# Side-chain changes in a minibinder against a Sphingomonas HxlR-type protein

The target was an HTH hxlR-type domain-containing protein from Sphingomonas, and the sequence used may represent a single domain of it.

Target sequence: MTISDDCAVTREDPLEKIEGRWTLQILLRLNAGEHRFSDLRSAIPRVSANILTDRLRTLERAGLVERRHLPPPHASHIYMLADLAAGLKPALDALSRWCAETRKAPLPARSTG

The site was mostly helical, with leucines, alanines and a tryptophan among charged residues and adjoining loops. The binder was a 63-residue minibinder that met it with two helices.

Starting binder: MKDKSRGSKRKKEETIKIIMEIIKEFFEFFGGLYGRDGAPRLQKLMYEAREPLIKFIDKILKS

Modelled complex:
């Protein structure tokens, strides 16, 4: 990934600062609403399908994430936070607030080197 | 002597382990961010999350 102060063509995504913390990214995304597997992959572009599958299975077994079948014509699975995940909501909300604060303030990339 | 609760205890232990790892990630993430620049807002957010997380763990242990 290449970062440039003077040539930011794409929108800055604060979630890039938590790259590699896949469980946090998944929970943050599901805190905002239900997602299909492909939606999560698009929202977390660096996560592999194997890692995403493994993390979702672990979260389901822990009772933090639910998977539901959408009825036809969609006929697909969606993921959402389970009721137990409400206990994590204060932490997820704190992360969401941090993301919102980061979008207001540019990255402090003043010094080089 | 077979203990039927042993399967339930193992699942509960797995759930607690997963939740503790998630909590650890939250604190490591916040520590890494504001520890460099001293971000008072992150300190406040971290403090706000601490007590609810402790209550969450207690609720899991009770269930």
């Amino acid at each position: 990934m290449t970062i440039s102060d003077d040539c930011a063509v794409t929108r800055e995504d604060p979630l890039e600062k938590i790259e590699g913390r896949w469980t946090l990214q998944i929970l943050l995304r599901l805190n905002a609403g239900e997602h299909r597997f492909s939606d999560l992959r698009s929202a977390i572009p660096r996560v592999s399908a194997n890692i995403l599958t493994d993390r979702l299975r672990t979260l389901e077994r822990a009772g933090l994430v639910e998977r539901r079948h959408l009825p036809p014509p969609h006929a697909s699975h969606i993921y959402m936070l389970a009721d137990l995940a409400a206990g994590l909501k204060p932490a997820l909300d704190a992360l969401s607030r941090w993301c919102a604060e980061t979008r207001k303030a540019p990255l402090p990339a003043r010094s080089t080197g | 002597m077979k203990d039927k609760s042993r399967g339930s205890k193992r699942k509960k232990e797995e759930t607690i382990k997963i939740i503790m790892e998630i909590i650890k990630e939250f604190f490591e993430f916040f520590g890494g961010l504001y520890g460099r620049d001293g971000a008072p807002r992150l300190q406040k957010l971290m403090y706000e999350a601490r007590e609810p997380l402790i209550k969450f763990i207690d609720k899991i242990l009770k269930s």

Each trial altered the template, meaning the best design up to that point. All structures and all shifts in binding came from prediction, not measurement.

## 1. I22E

Binder I22, in helix 1, rested against target T23, L27 and L88. Set against the starting template, I22E showed inferior predicted binding and was dropped. No reliable pose emerged, plausibly because a carboxylate is costly to bury among leucines.

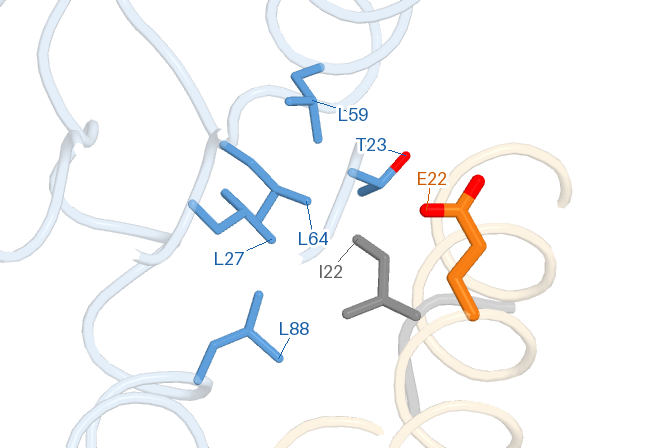
I22E laid onto the earlier design's pose near target T23, L27 and L88, with the old side chain gray, the new one orange and target residues blue. Throughout, dashed lines are the polar contacts of just the one model drawn; a bond that most other predictions lack is treated as absent in the text.

## 2. E14I

Binder E14, in helix 1, formed a salt bridge with target R61. With E14I, binding was predicted to improve greatly, and this variant became the template.

The isoleucine packed against target R61 and A62, and the pose shifted. Binder T15 moved from target A62 to L64, binder I18 gained target L59 and L64, and binder I22 lost target T23. An arginine offers a nonpolar stem as well as a charge, and packing there, together with the resettled helix, apparently outweighed the salt bridge.

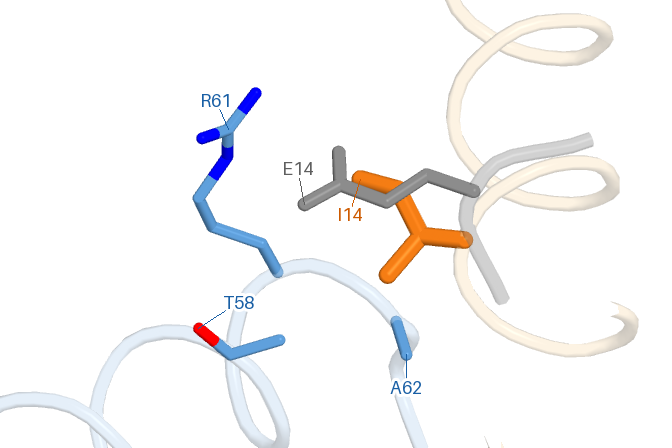
E14I beside target T58, R61 and A62, with the old binder laid onto the new pose.

## 3. I14T

Binder I14 now lay against target R61 and A62. The modeled complex suggested that I14T loosened binding, so isoleucine stayed. The threonine only grazed target T58 and A62. Farther along, binder F26 traded target L15 for L24, and binder F30 lost target L107. Threonine is branched like isoleucine but smaller and more polar, so this position seemed to reward nonpolar bulk.

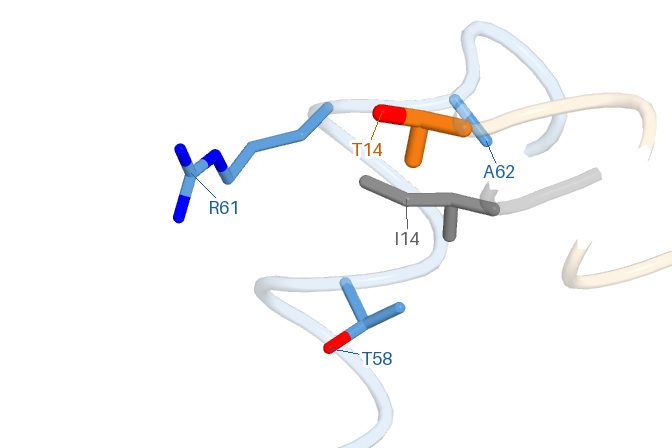
I14T with target T58, R61 and A62.

## 4. F56L

Binder F56, in helix 2, touched target L64, L84, G87 and L88. The F56L variant was expected to bind far less avidly than the template and was discarded.

Leucine kept those partners except L64, and the pose moved. Binder T15 also lost target L64, binder I19 lost target L88, and binder I18 exchanged target L59 for A62, while binder I22 gained target T23 and L27. The ring's reach probably helped seat both helices in a way that a smaller hydrophobic group could not.

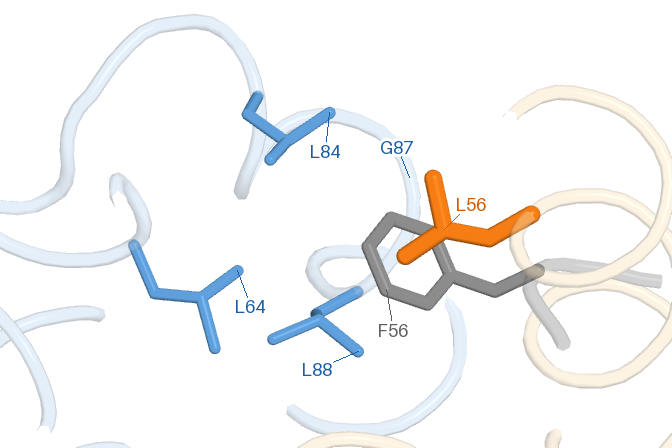
F56L with target L64, L84, G87 and L88.

## 5. A49S

Binder A49, in helix 2, sat against target L95. For A49S, the computed result was a large decrease in binding, and alanine was retained. The variant could not be placed with confidence. Serine adds only a hydroxyl, but that group may have been stripped of water without finding a hydrogen-bond partner.

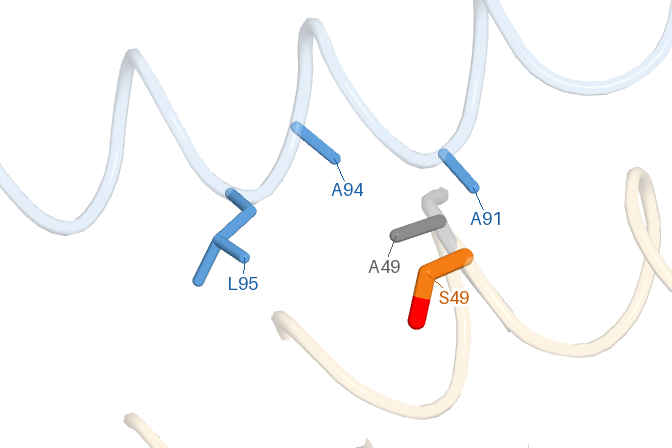
A49S with target A91, A94 and L95.

## 6. P52H

Binder P52, in helix 2, contacted target P90 and A91. The predicted effect of P52H was to strengthen binding, and the change was carried forward. Histidine touched the same residues, while binder R41 lost its salt bridge to target E101, so the contacts did not explain the gain. Proline lacks the backbone NH used in helical hydrogen bonds, and replacing it may have steadied the helix.

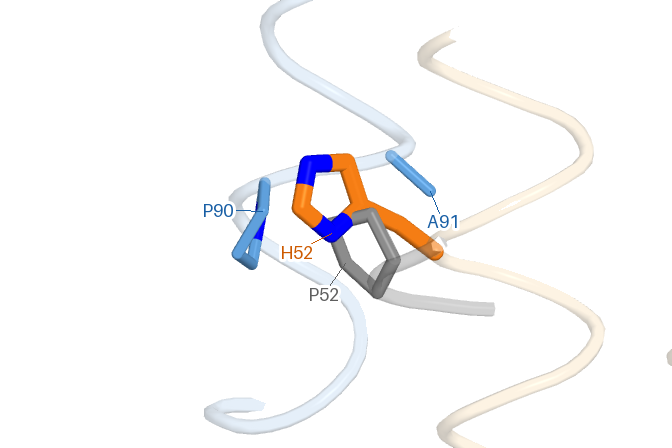
P52H with target P90 and A91.

## 7. K2P

Binder K2, at the start of helix 1, had no lasting contact with the target. Compared with the template, K2P was essentially indistinguishable in predicted binding and was not kept. Proline found no partner either, although binder F29 gained target R110 and binder F30 lost target P14. Helices generally tolerate proline in their first turn, which may have applied here.

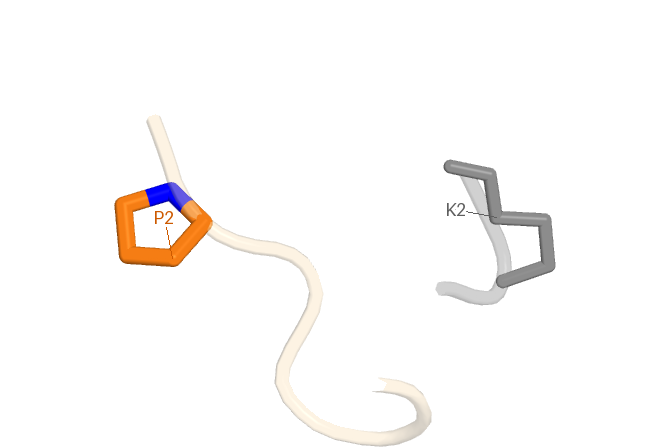
K2P, with the old binder laid onto the new pose and no target residue near enough to draw.

## 8. F30V

Binder F30, in helix 1, nestled among target P14, I18, W98 and L107. With F30V, binding was predicted to be compromised, and the template stood. Valine retained only W98, probably being too short to span the helical and loop residues that the ring had joined.

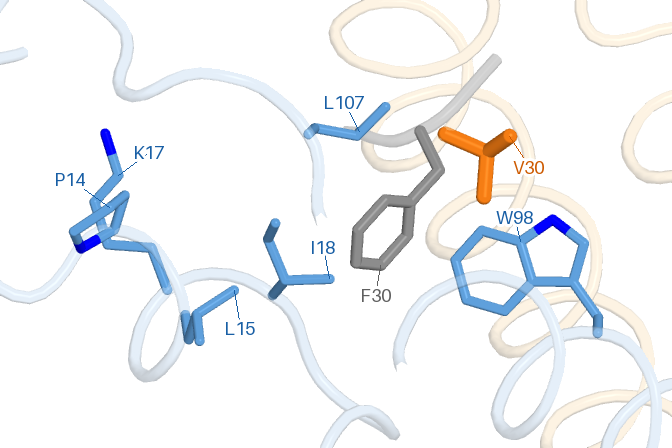
F30V with target P14, I18, W98 and L107.

## 9. E48Q

Binder E48, in helix 2, had paired with target R97 in the starting design but had no stable partner in the template. Modeling suggested that E48Q made little difference to binding, and it was set aside. Glutamine also stayed free, while binder E25 gained a salt bridge to target R21. The charge at position 48 appeared dispensable.

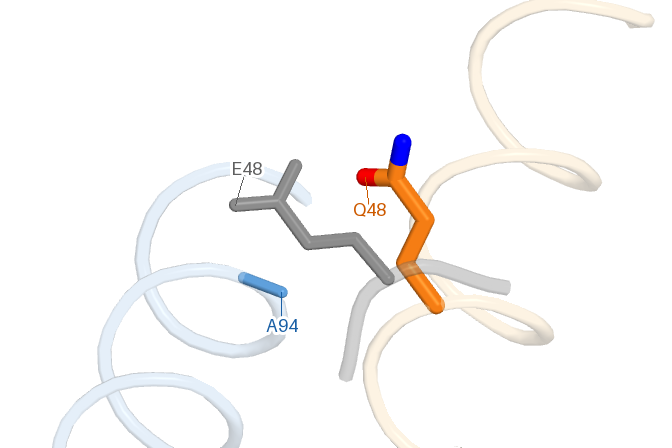
E48Q with target A94.

## 10. E25N

Binder E25, in helix 1, only brushed target I18, E19, G20 and R21. The E25N variant was expected to bind more avidly than the template and replaced it. Asparagine packed against target E19 and hydrogen-bonded to its backbone. The shorter, neutral amide can donate a hydrogen bond, which a carboxylate cannot, and it may also have relieved repulsion from the acidic E19.

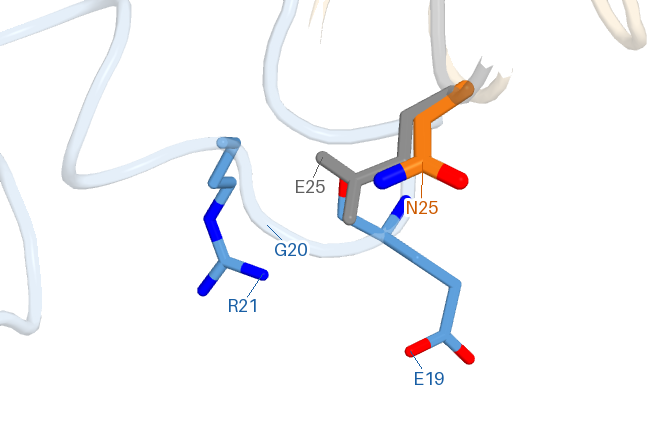
E25N with target E19, G20 and R21.

## 11. E21Q

Binder E21, in helix 1, made no persistent target contact. For E21Q, the computed difference in binding was negligible, and glutamate stayed. Glutamine likewise engaged nothing, which probably explained why removing the charge mattered so little.

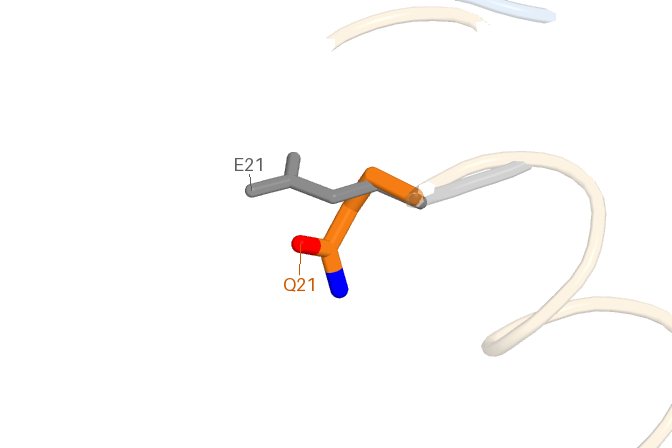
E21Q, with no target residue close enough to show.

## 12. D3A

Binder D3, early in helix 1, had no regular partner on the target. The predicted effect of D3A was to leave binding much as it was, so the template was unchanged. Alanine made no steady contact either, consistent with this end lying outside the interface.

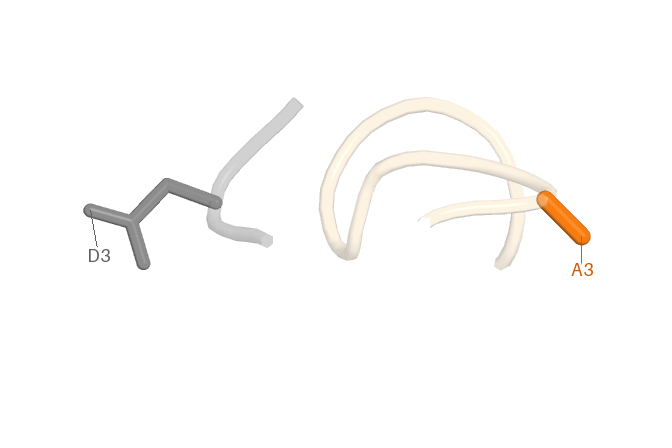
D3A, with the old binder laid onto the new pose and no target residue within drawing range.

## 13. M46L

Binder M46, in helix 2, leaned on target W98. Set against the template, M46L was inferior in predicted binding and was rejected. Leucine still touched W98, so the contacts offered no explanation. Flexible, unbranched methionine may simply have fitted the indole ring better.

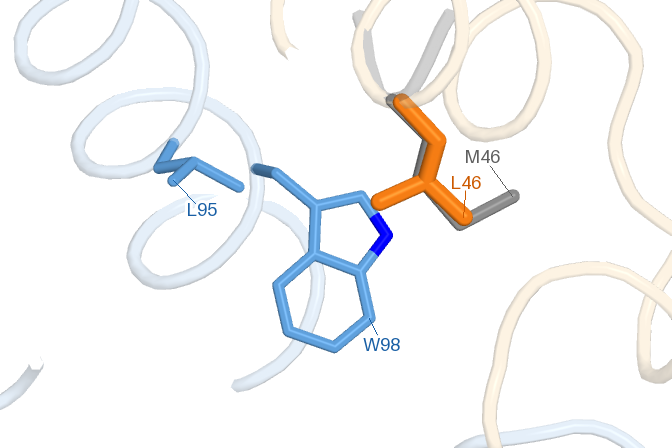
M46L with target L95 and W98.

## 14. F26I

Binder F26, in helix 1, lay among target L15, I18, L95 and W98. With F26I, binding was predicted to be severely compromised, and phenylalanine remained. Isoleucine kept target L95 and reached L24 but lost the others. Binder N25 also stopped packing against target E19, and binder F30 lost target P14. The broad ring seemed both to fill its own hollow and to help position its neighbors.

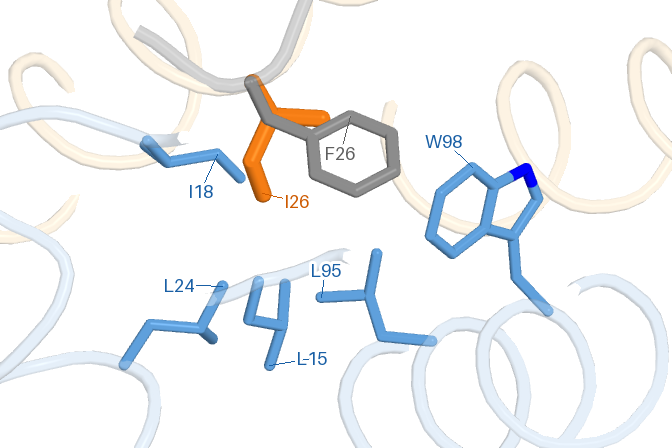
F26I with target L15, I18, L24, L95 and W98.

## 15. A49E

Binder A49 still pressed its methyl group against target L95. Modeling suggested that A49E greatly loosened binding, and it was not adopted. As with serine, no trustworthy pose was found. Both replacements were larger and more polar than alanine, suggesting a snug, nonpolar spot, though the trials did not separate size from polarity.

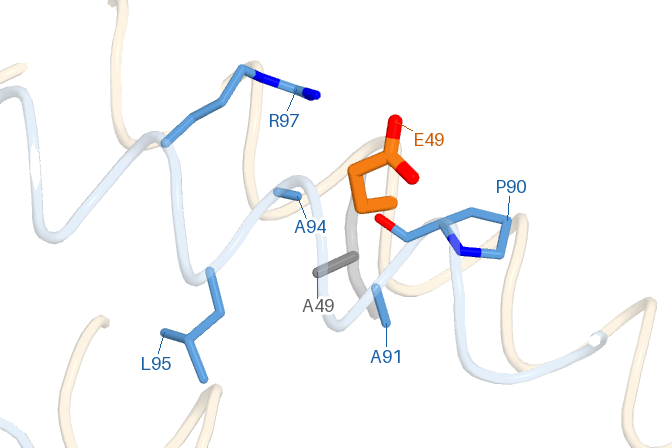
A49E with target P90, A91, A94, L95 and R97.

## 16. G7S

Binder G7, in helix 1, did not consistently touch the target. The G7S variant was expected to bind about as avidly as the template and was not taken up. Serine gained no steady contact, probably because it sat too far from the site.

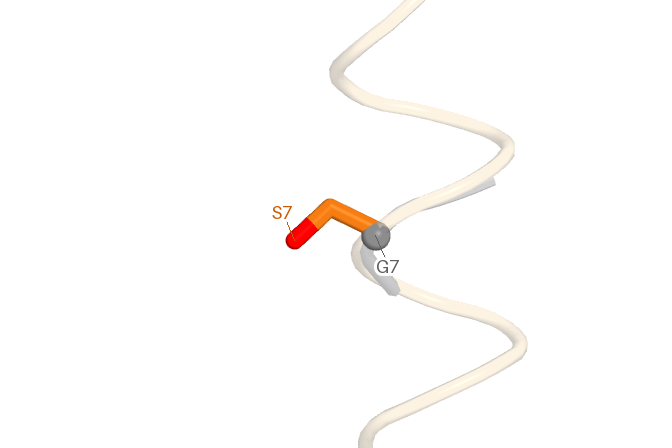
G7S, with no target residue near enough to appear.

## The final design

The best design carried E14I+E25N+P52H. Its interface was modeled with confidence, and its predicted binding was far better than that of the starting binder.

Final binder: MKDKSRGSKRKKEITIKIIMEIIKNFFEFFGGLYGRDGAPRLQKLMYEAREHLIKFIDKILKS

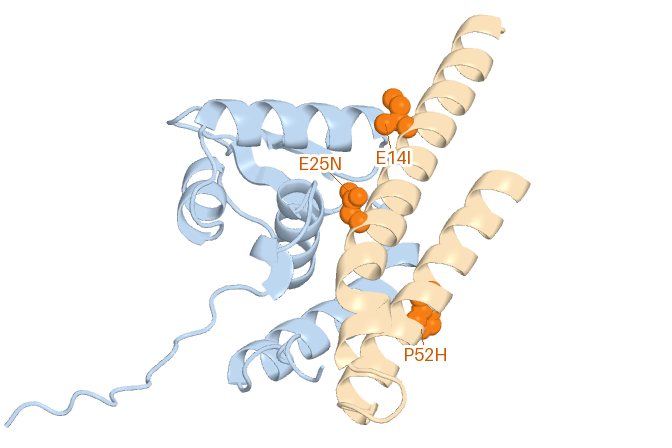
The whole final complex, with the target pale blue, the binder pale orange and the side chains that differ from the start as orange spheres.

## What this target wants from a binder

The predictions favored a broad hydrophobic face built from both helices. Binder F26 and F30 covered the patch around target I18 and W98, while binder F56 reached target L64, L84 and L88. At binder position 14, isoleucine was preferred to glutamate or threonine. Isoleucine also suited position 22, methionine 46 and a small alanine 49.

Polar residues were favored at particular spots: asparagine at binder position 25, meeting the backbone of target E19, and histidine over proline at binder position 52. The predictions argued against shrinking the three phenylalanines, putting leucine at 46, introducing an acid at 22, or placing a larger, polar group at 49. The changes tried at binder positions 2, 3, 7, 21 and 48 made little predicted difference.